# Fitting a nanobody to a sigma factor domain

One glutamate on the target holds two salt bridges at once, each with a different loop of the starting nanobody. It lies on a mostly helical surface that also offers arginines and hydrophobic side chains. The target is an RNA polymerase sigma factor 70 region 4 type 2 domain-containing protein from Bacillota.

Target sequence: MIKMNEKKLNMFAKQEEYAALRNFIKIVESSGEGGMAASVKRAIDRELTRRQRQMVYMYYLEQMRMQDIADELGLSISSVSRTIKRGRRRLKSCLRYGGKALMDAMED

Starting nanobody: EVQLLESGGGEVQPGGSLRLSCAASGFFISIRNMSWYRQAPGKQREWVSTIKDDGSTKYAESVKGRFTISRDNAKNTLYLQMSSLRAEDTAVYYCAKIPQSGAGYPNAAPDYWGQGTLVTVKP

Predicted starting complex, target first:
Amino acid sequence: MIKMNEKKLNMFAKQEEYAALRNFIKIVESSGEGGMAASVKRAIDRELTRRQRQMVYMYYLEQMRMQDIADELGLSISSVSRTIKRGRRRLKSCLRYGGKALMDAMED
Amino acid sequence: EVQLLESGGGEVQPGGSLRLSCAASGFFISIRNMSWYRQAPGKQREWVSTIKDDGSTKYAESVKGRFTISRDNAKNTLYLQMSSLRAEDTAVYYCAKIPQSGAGYPNAAPDYWGQGTLVTVKP
Repeated sequence: MIKMNEKKLNMFAKQEEYAALRNFIKIVESSGEGGMAASVKRAIDRELTRRQRQMVYMYYLEQMRMQDIADELGLSISSVSRTIKRGRRRLKSCLRYGGKALMDAMED
Repeated sequence: EVQLLESGGGEVQPGGSLRLSCAASGFFISIRNMSWYRQAPGKQREWVSTIKDDGSTKYAESVKGRFTISRDNAKNTLYLQMSSLRAEDTAVYYCAKIPQSGAGYPNAAPDYWGQGTLVTVKP
């Protein structure tokens, strides 16, 4: 039996993280003004800077490549990458704080 | 694909009010600069108002104090509340998406337009 190497395991983890964060944002953005989703949305708006939120939404929700985001905003790709990294970290905190309960309540 | 659909136009008396809507799809208005433009018959299309991604607003001098641009991010919809309407406000009103890069001004050239909605203020 051939073990999956660290590089392949890391790639799976990144793909799962991307999908989870995209789904989290979709649920938060599709919800109404009340309830748990609205509280989580307010937390996202509070925890992420305006630029972080903008790029995170472009990257995860609109599924733009980092190159395309850089072109749209007139920024370097390294600046976009750093900003998304910071925004992703804060988004994961929002998911951990109360977003997991929201995701579980919304469904399967 | 990016789509912009204006609605809410119609006939109104001078001094009256009207609210235009622009339903956006294919992108999120909360993270973009959005504008209203208008074009009166026989005239060039002119900028009316812009709301930026940070929520700040700017208005053409001719509409300041009478028009209010706003948005509902949950519905992905842009609005223009028009009051104290005058005959000079008669035009087709267009919703527009403004590119973020390179422009430097609130009235940078749009990259997408709606089909427009007609506002007629009776003489």

All structures and outcomes here come from comparing computed models, not from measurement. Numbering is sequential along each chain and follows no antibody scheme. Each design alters the running best, initially the starting nanobody, and only improvements are carried forward.

## F27→I

The binder's F27, in CDR1, only grazes target E62. What does F27→I do to the predicted strength of the complex?

Prediction: It strengthens it, and this design becomes the running best. I27 packs against E62, while binder F28 gains contact with target E29 and binder Q100 with target E72. The smaller, branched side chain may let the loops settle closer.

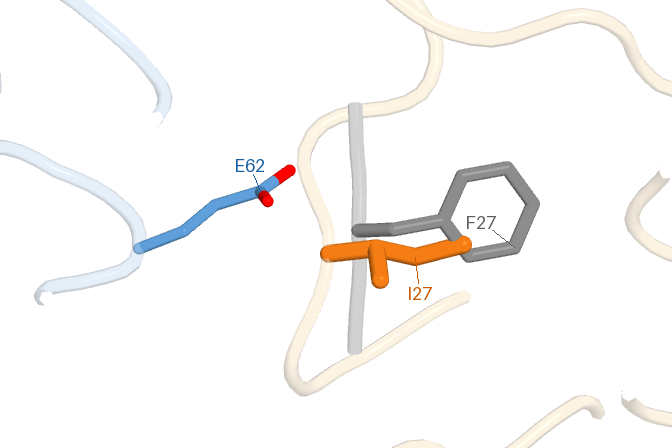
F27→I beside target E62, with the old side chain gray, the new one orange and the target blue. Throughout, dashed lines are the polar contacts of just the one model drawn; the text counts only contacts that most of the models share.

## K97→S and S101→H

In CDR3, K97 forms a salt bridge with target E72, and S101 brushes target E72 and L73. Would the modelled nanobody bind better or worse after K97→S and S101→H?

Prediction: Far worse, apparently. No reliable pose emerges. Losing the charge pair is a plausible cause, though the bulkier histidine may contribute.

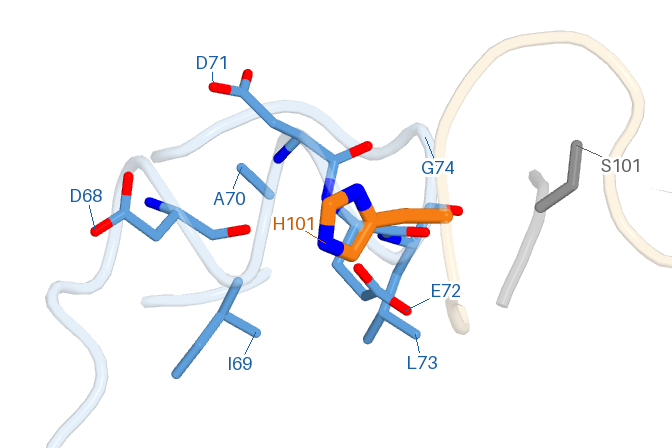
S101→H, overlaid on the earlier pose near target E72 and L73.

## F28→E

Binder F28 rests against target E29, Y57 and L61 and makes a backbone hydrogen bond to E62. Determine whether predicted binding rises after F28→E.

Prediction: No, it stays about flat. E28 keeps the L61 contact and the hydrogen bond, which suggests that the aromatic ring is dispensable.

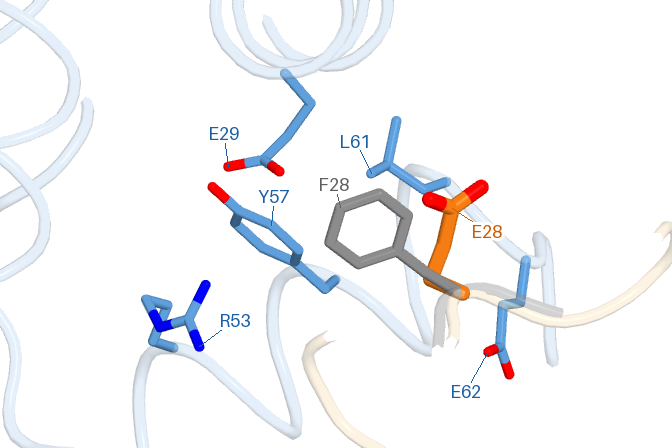
F28→E among target E29, Y57, L61 and E62.

## F28→L and R32→E

Binder F28 lies against target E29, Y57 and L61, while R32, also in CDR1, forms salt bridges with target E62 and E72. What do F28→L and R32→E do to the computed strength of the complex?

Prediction: They weaken it greatly, leaving the pose uncertain. A negative charge between two glutamates probably repels both, although the leucine's effect cannot be separated.

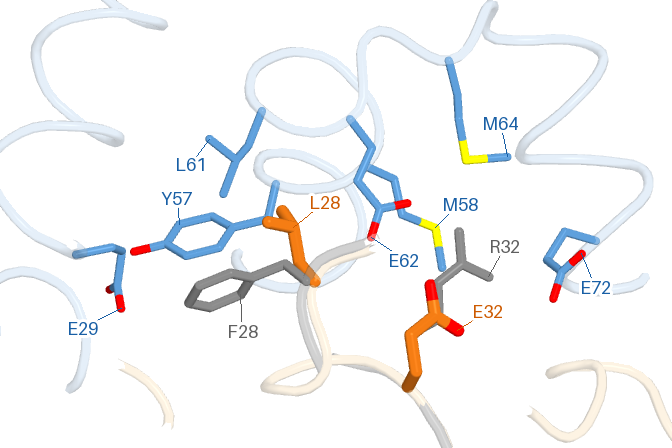
F28→L and R32→E, overlaid on the earlier pose near target L61, E62 and E72.

## I27→H and F28→Y

Binder I27 packs against target E62, and its neighbor F28 against target E29, Y57 and L61. Is binding expected to be better or worse after I27→H and F28→Y?

Prediction: Much worse. The model cannot place the nanobody with confidence. Both substitutions add polar groups that may disturb packing, and either could be responsible.

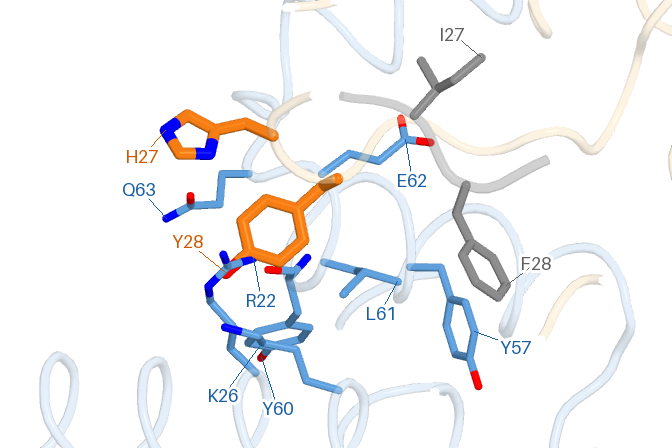
I27→H and F28→Y, overlaid on the earlier pose near target Y57, L61 and E62.

## I31→R and R32→Y

In CDR1, I31 nestles against target Q54, Y57 and M58, with a backbone hydrogen bond to Q54. Binder R32 pairs with target E62 and E72. Determine whether modelled binding rises after I31→R and R32→Y.

Prediction: No, it falls sharply, with no dependable pose. The likely cost is placing a charge on a largely nonpolar patch while removing two salt bridges.

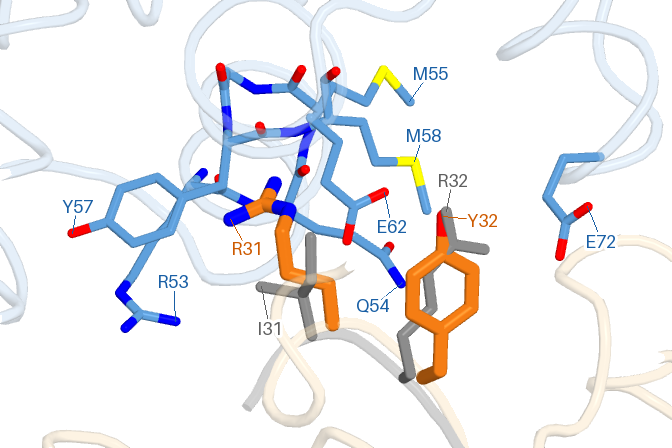
I31→R and R32→Y, overlaid on the earlier pose near target Q54, M58, E62 and E72.

## P99→L

P99, in CDR3, has only glancing contact with target E72. What does P99→L do to the predicted strength of the complex?

Prediction: Nothing notable. L99 also scarcely reaches E72, perhaps explaining the tolerance. Contacts shift elsewhere, with binder R32 gaining target M58 and binder F28 trading target E29 for E62 in its packing, but no clear benefit follows.

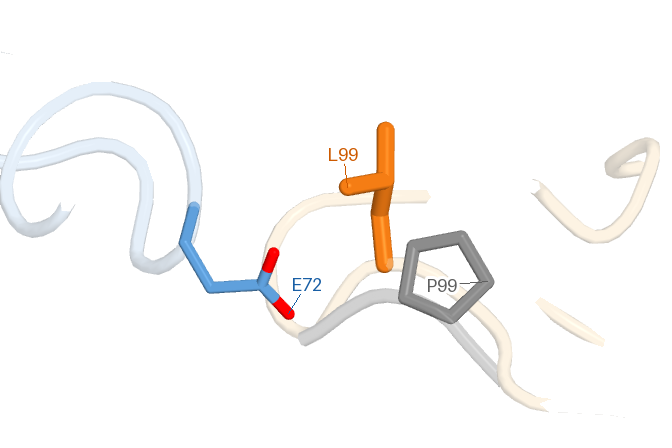
P99→L beside target E72.

## R32→L and D53→S

Binder R32 bridges target E62 and E72. In CDR2, D53 forms a salt bridge with target R50 and a hydrogen bond to Q54. Would the modelled nanobody bind better or worse after R32→L and D53→S?

Prediction: Far worse, and its placement is unresolved. Neither replacement can form a salt bridge, so lost charge pairing in one or both loops is the likely reason.

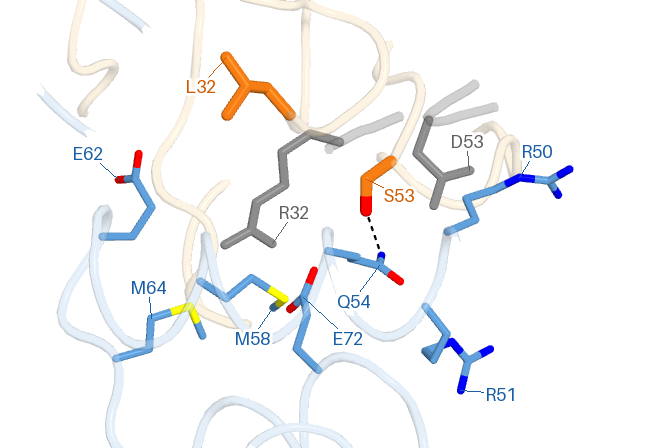
R32→L and D53→S with target R50, Q54, E62 and E72.

## S30→T and D53→P

The binder's S30, in CDR1, hydrogen-bonds to target R53, and its D53 engages target R50 and Q54. Determine whether predicted binding rises after S30→T and D53→P.

Prediction: No, it falls, and no trustworthy pose remains. Proline removes the carboxylate and may distort CDR2, though threonine could share the blame.

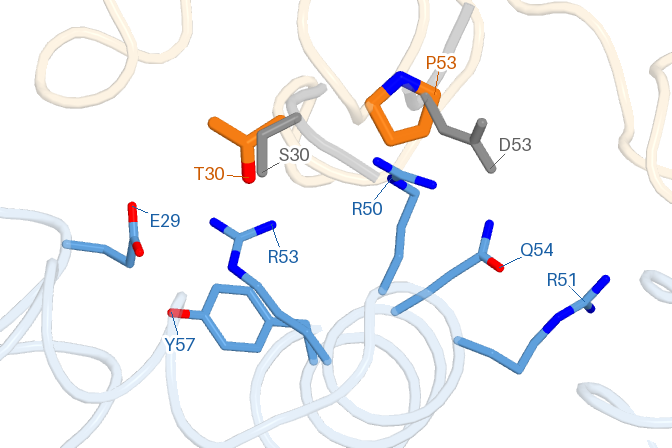
S30→T and D53→P with target R50, R53 and Q54.

## F28→M and R32→I

Binder F28 contacts target E29, Y57 and L61, and binder R32 pairs with target E62 and E72. What do F28→M and R32→I do to the expected strength of the complex?

Prediction: They weaken it severely, leaving no settled pose. Every design lacking R32 fares this badly, which points to its salt bridges, but none changes R32 alone.

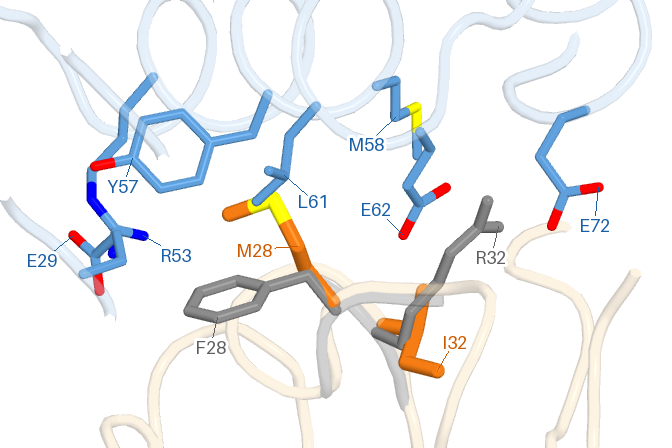
F28→M and R32→I, overlaid on the earlier pose near target L61, E62 and E72.

## D54→H

In the running best, D54 of CDR2 leans on target R50. Is binding expected to be better or worse after D54→H?

Prediction: Neither, it should be similar. H54 also lies against R50, so a negative charge seems optional here, at least with binder D53 present.

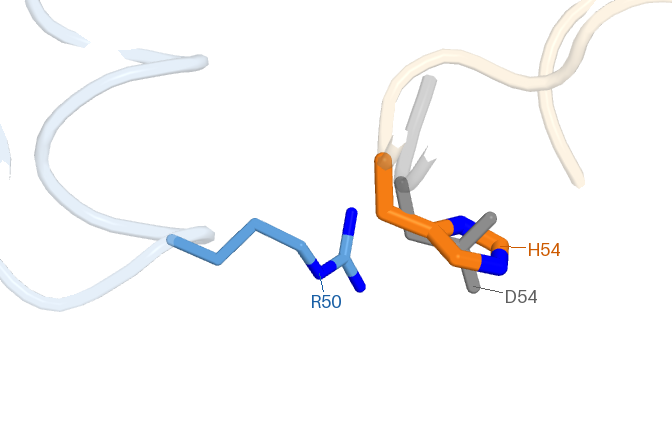
D54→H beside target R50.

## S30→M and D53→K

Binder S30 hydrogen-bonds to target R53, while binder D53 pairs with target R50 and bonds to Q54. Determine whether computed binding rises after S30→M and D53→K.

Prediction: No, it falls steeply, and the pose is uncertain. Lysine probably repels R50, while methionine gives up the serine's hydroxyl. Their separate costs are unknown.

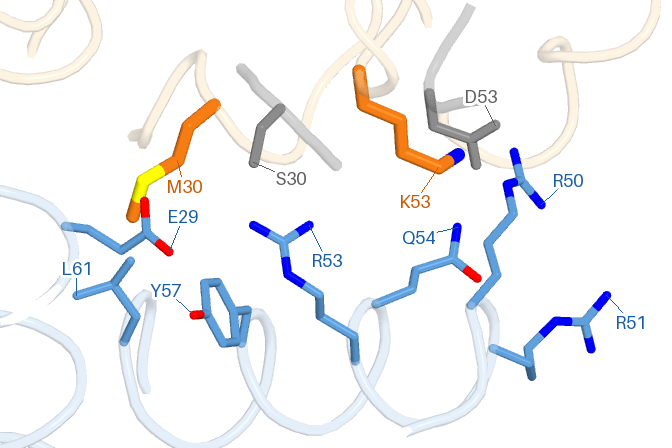
S30→M and D53→K with target R50, R53 and Q54.

## S30→Q

Here binder S30, with its hydrogen bond to target R53, changes alone. What does S30→Q do to the predicted strength of the complex?

Prediction: Little or nothing. Q30 hydrogen-bonds to target E29 and R53 and packs against R53 and Y57. The cost of ordering a long, polar side chain may cancel these added contacts.

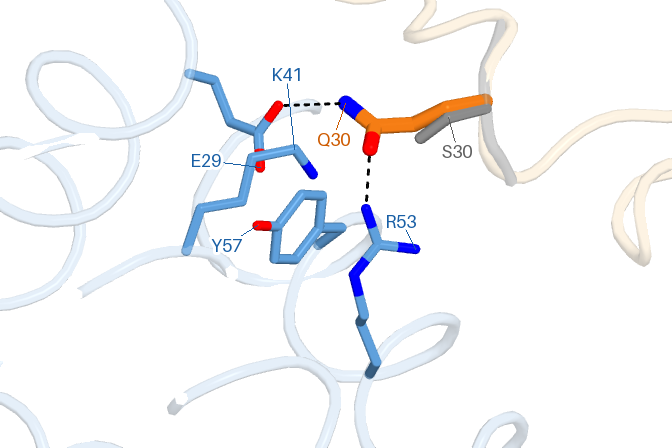
S30→Q among target E29, R53 and Y57.

## D53→Q and D54→Y

Both CDR2 aspartates meet target R50, D53 through a salt bridge and D54 through packing. Would the modelled nanobody bind better or worse after D53→Q and D54→Y?

Prediction: Worse, apparently, with no reliable placement. Since D54→H is tolerated, the trouble may be the loss of D53, the loss of both charges together, or the tyrosine's bulk.

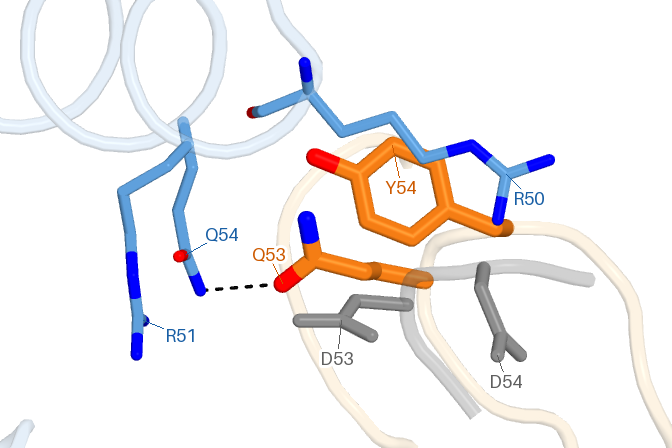
D53→Q and D54→Y with target R50, R51 and Q54.

## N33→H and Q100→L

N33, in CDR1, has no consistent target contact. Q100, in CDR3, touches target E72 and L73, with a backbone hydrogen bond to E72. Determine whether predicted binding rises after N33→H and Q100→L.

Prediction: Yes, it rises, and both substitutions join I27 in the running best. L100 keeps those contacts, adds a backbone-to-backbone bond with E72, and reaches target Q54 and M58. Broader hydrophobic packing is a plausible reason. H33 still makes no steady contact, but an indirect contribution cannot be excluded.

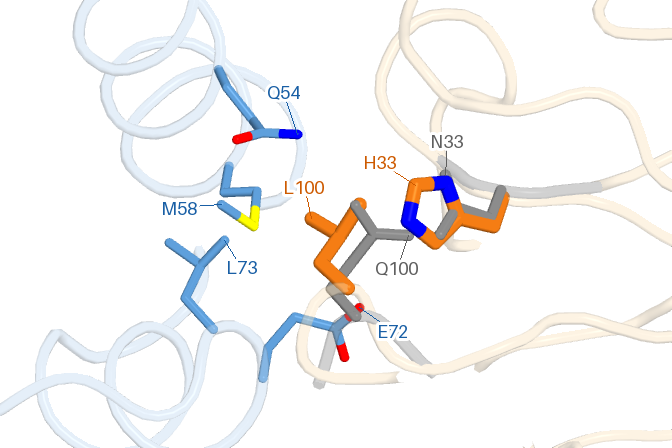
N33→H and Q100→L with target Q54, M58, E72 and L73.

## G26→S

G26, in CDR1, just skims target E62. What does G26→S do to the computed strength of the complex?

Prediction: It weakens it greatly, and the model finds no convincing pose. So slight a contact does not explain this. The loop may need a backbone shape that favors glycine.

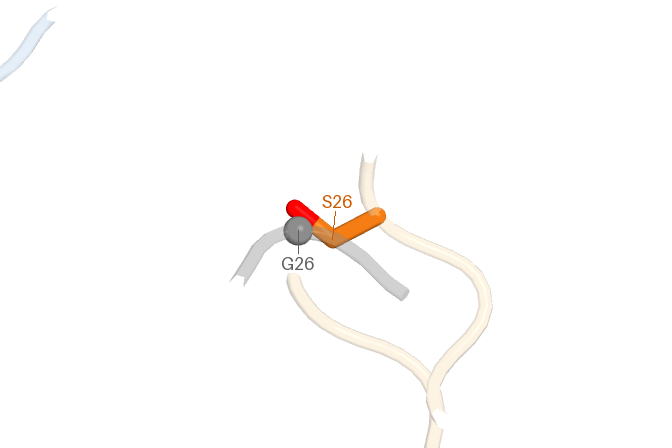
G26→S, overlaid on the earlier pose.

## F28→D

Binder F28 now packs against target E29 and L61 and retains its backbone hydrogen bond to E62. Is binding expected to be better or worse after F28→D?

Prediction: Far worse. D28 keeps only the hydrogen bond, and binder I27, I31 and L100 lose their packing against target E62, Y57 and M58, respectively. Glutamate is tolerated here in an earlier running best, so charge alone is an unlikely cause. Aspartate may be too short to reach L61.

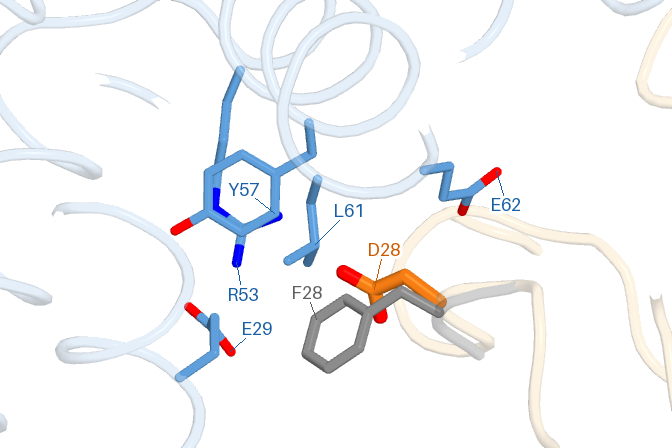
F28→D among target E29, Y57, L61 and E62.

## S30→G

In the running best, binder S30 makes only faint contact with target R53. Determine whether modelled binding rises after S30→G.

Prediction: Yes, it rises greatly, and the substitution is kept. G30 still hardly meets R53, but binder I31 gains packing against target M58, and framework A74 against the target's own S30. Meanwhile binder R32 loses M58, and CDR3 loses backbone-to-backbone bonds with target E72. Glycine may let CDR1 reseat the nanobody, though the contacts alone do not explain so large a gain.

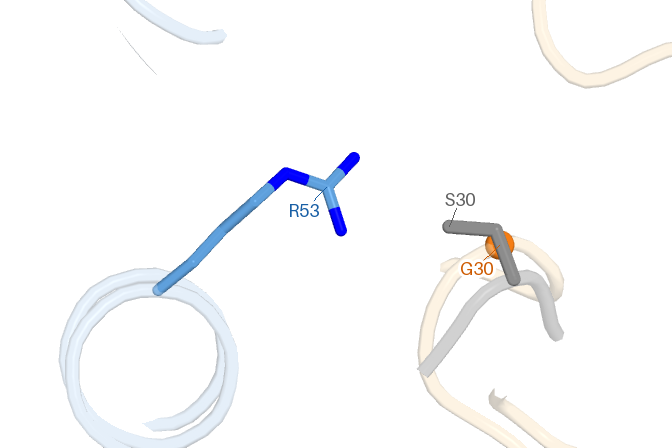
S30→G beside target R53.

## What this target wants from a binder

The best design overall carries F27→I, S30→G, N33→H and Q100→L. It has a confidently modelled interface and is predicted to bind far better than the start.

Final nanobody: EVQLLESGGGEVQPGGSLRLSCAASGIFIGIRHMSWYRQAPGKQREWVSTIKDDGSTKYAESVKGRFTISRDNAKNTLYLQMSSLRAEDTAVYYCAKIPLSGAGYPNAAPDYWGQGTLVTVKP

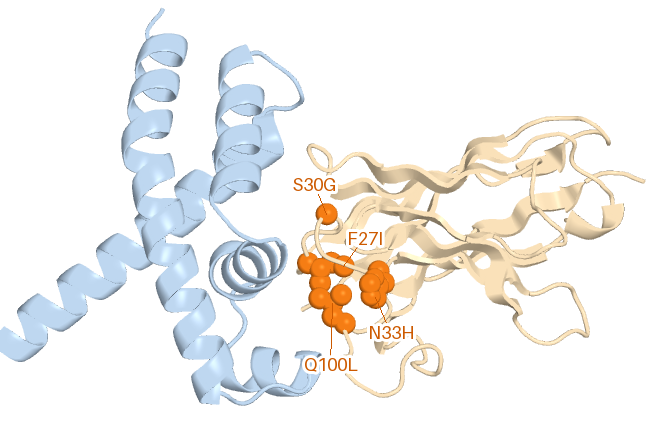
The final complex, with the target pale blue, the binder pale orange and the substituted side chains as orange spheres.

The predictions favor hydrophobic packing flanked by complementary charges. Binder I31 and L100 cover target Q54, Y57, M58 and L73 between them, I27 rests on target E62, and position 28 appears to need a side chain that reaches target L61. Positive binder residues face the target's glutamates, R32 pairing with E62 and E72, and K97 with E72. CDR2 favors an acidic residue near target R50: in the final model, binder D54 makes that salt bridge while D53 bonds to target Q54. Support for binder I31, R32, D53, K97 and L100 rests on contacts and paired substitutions, so their individual roles are inferred.

The predictions also favor glycine at binder positions 26 and 30. They argue against aspartate at 28 and against removing or reversing the charges at 32, 53 and 97, and they show that extra contacts alone need not improve a design.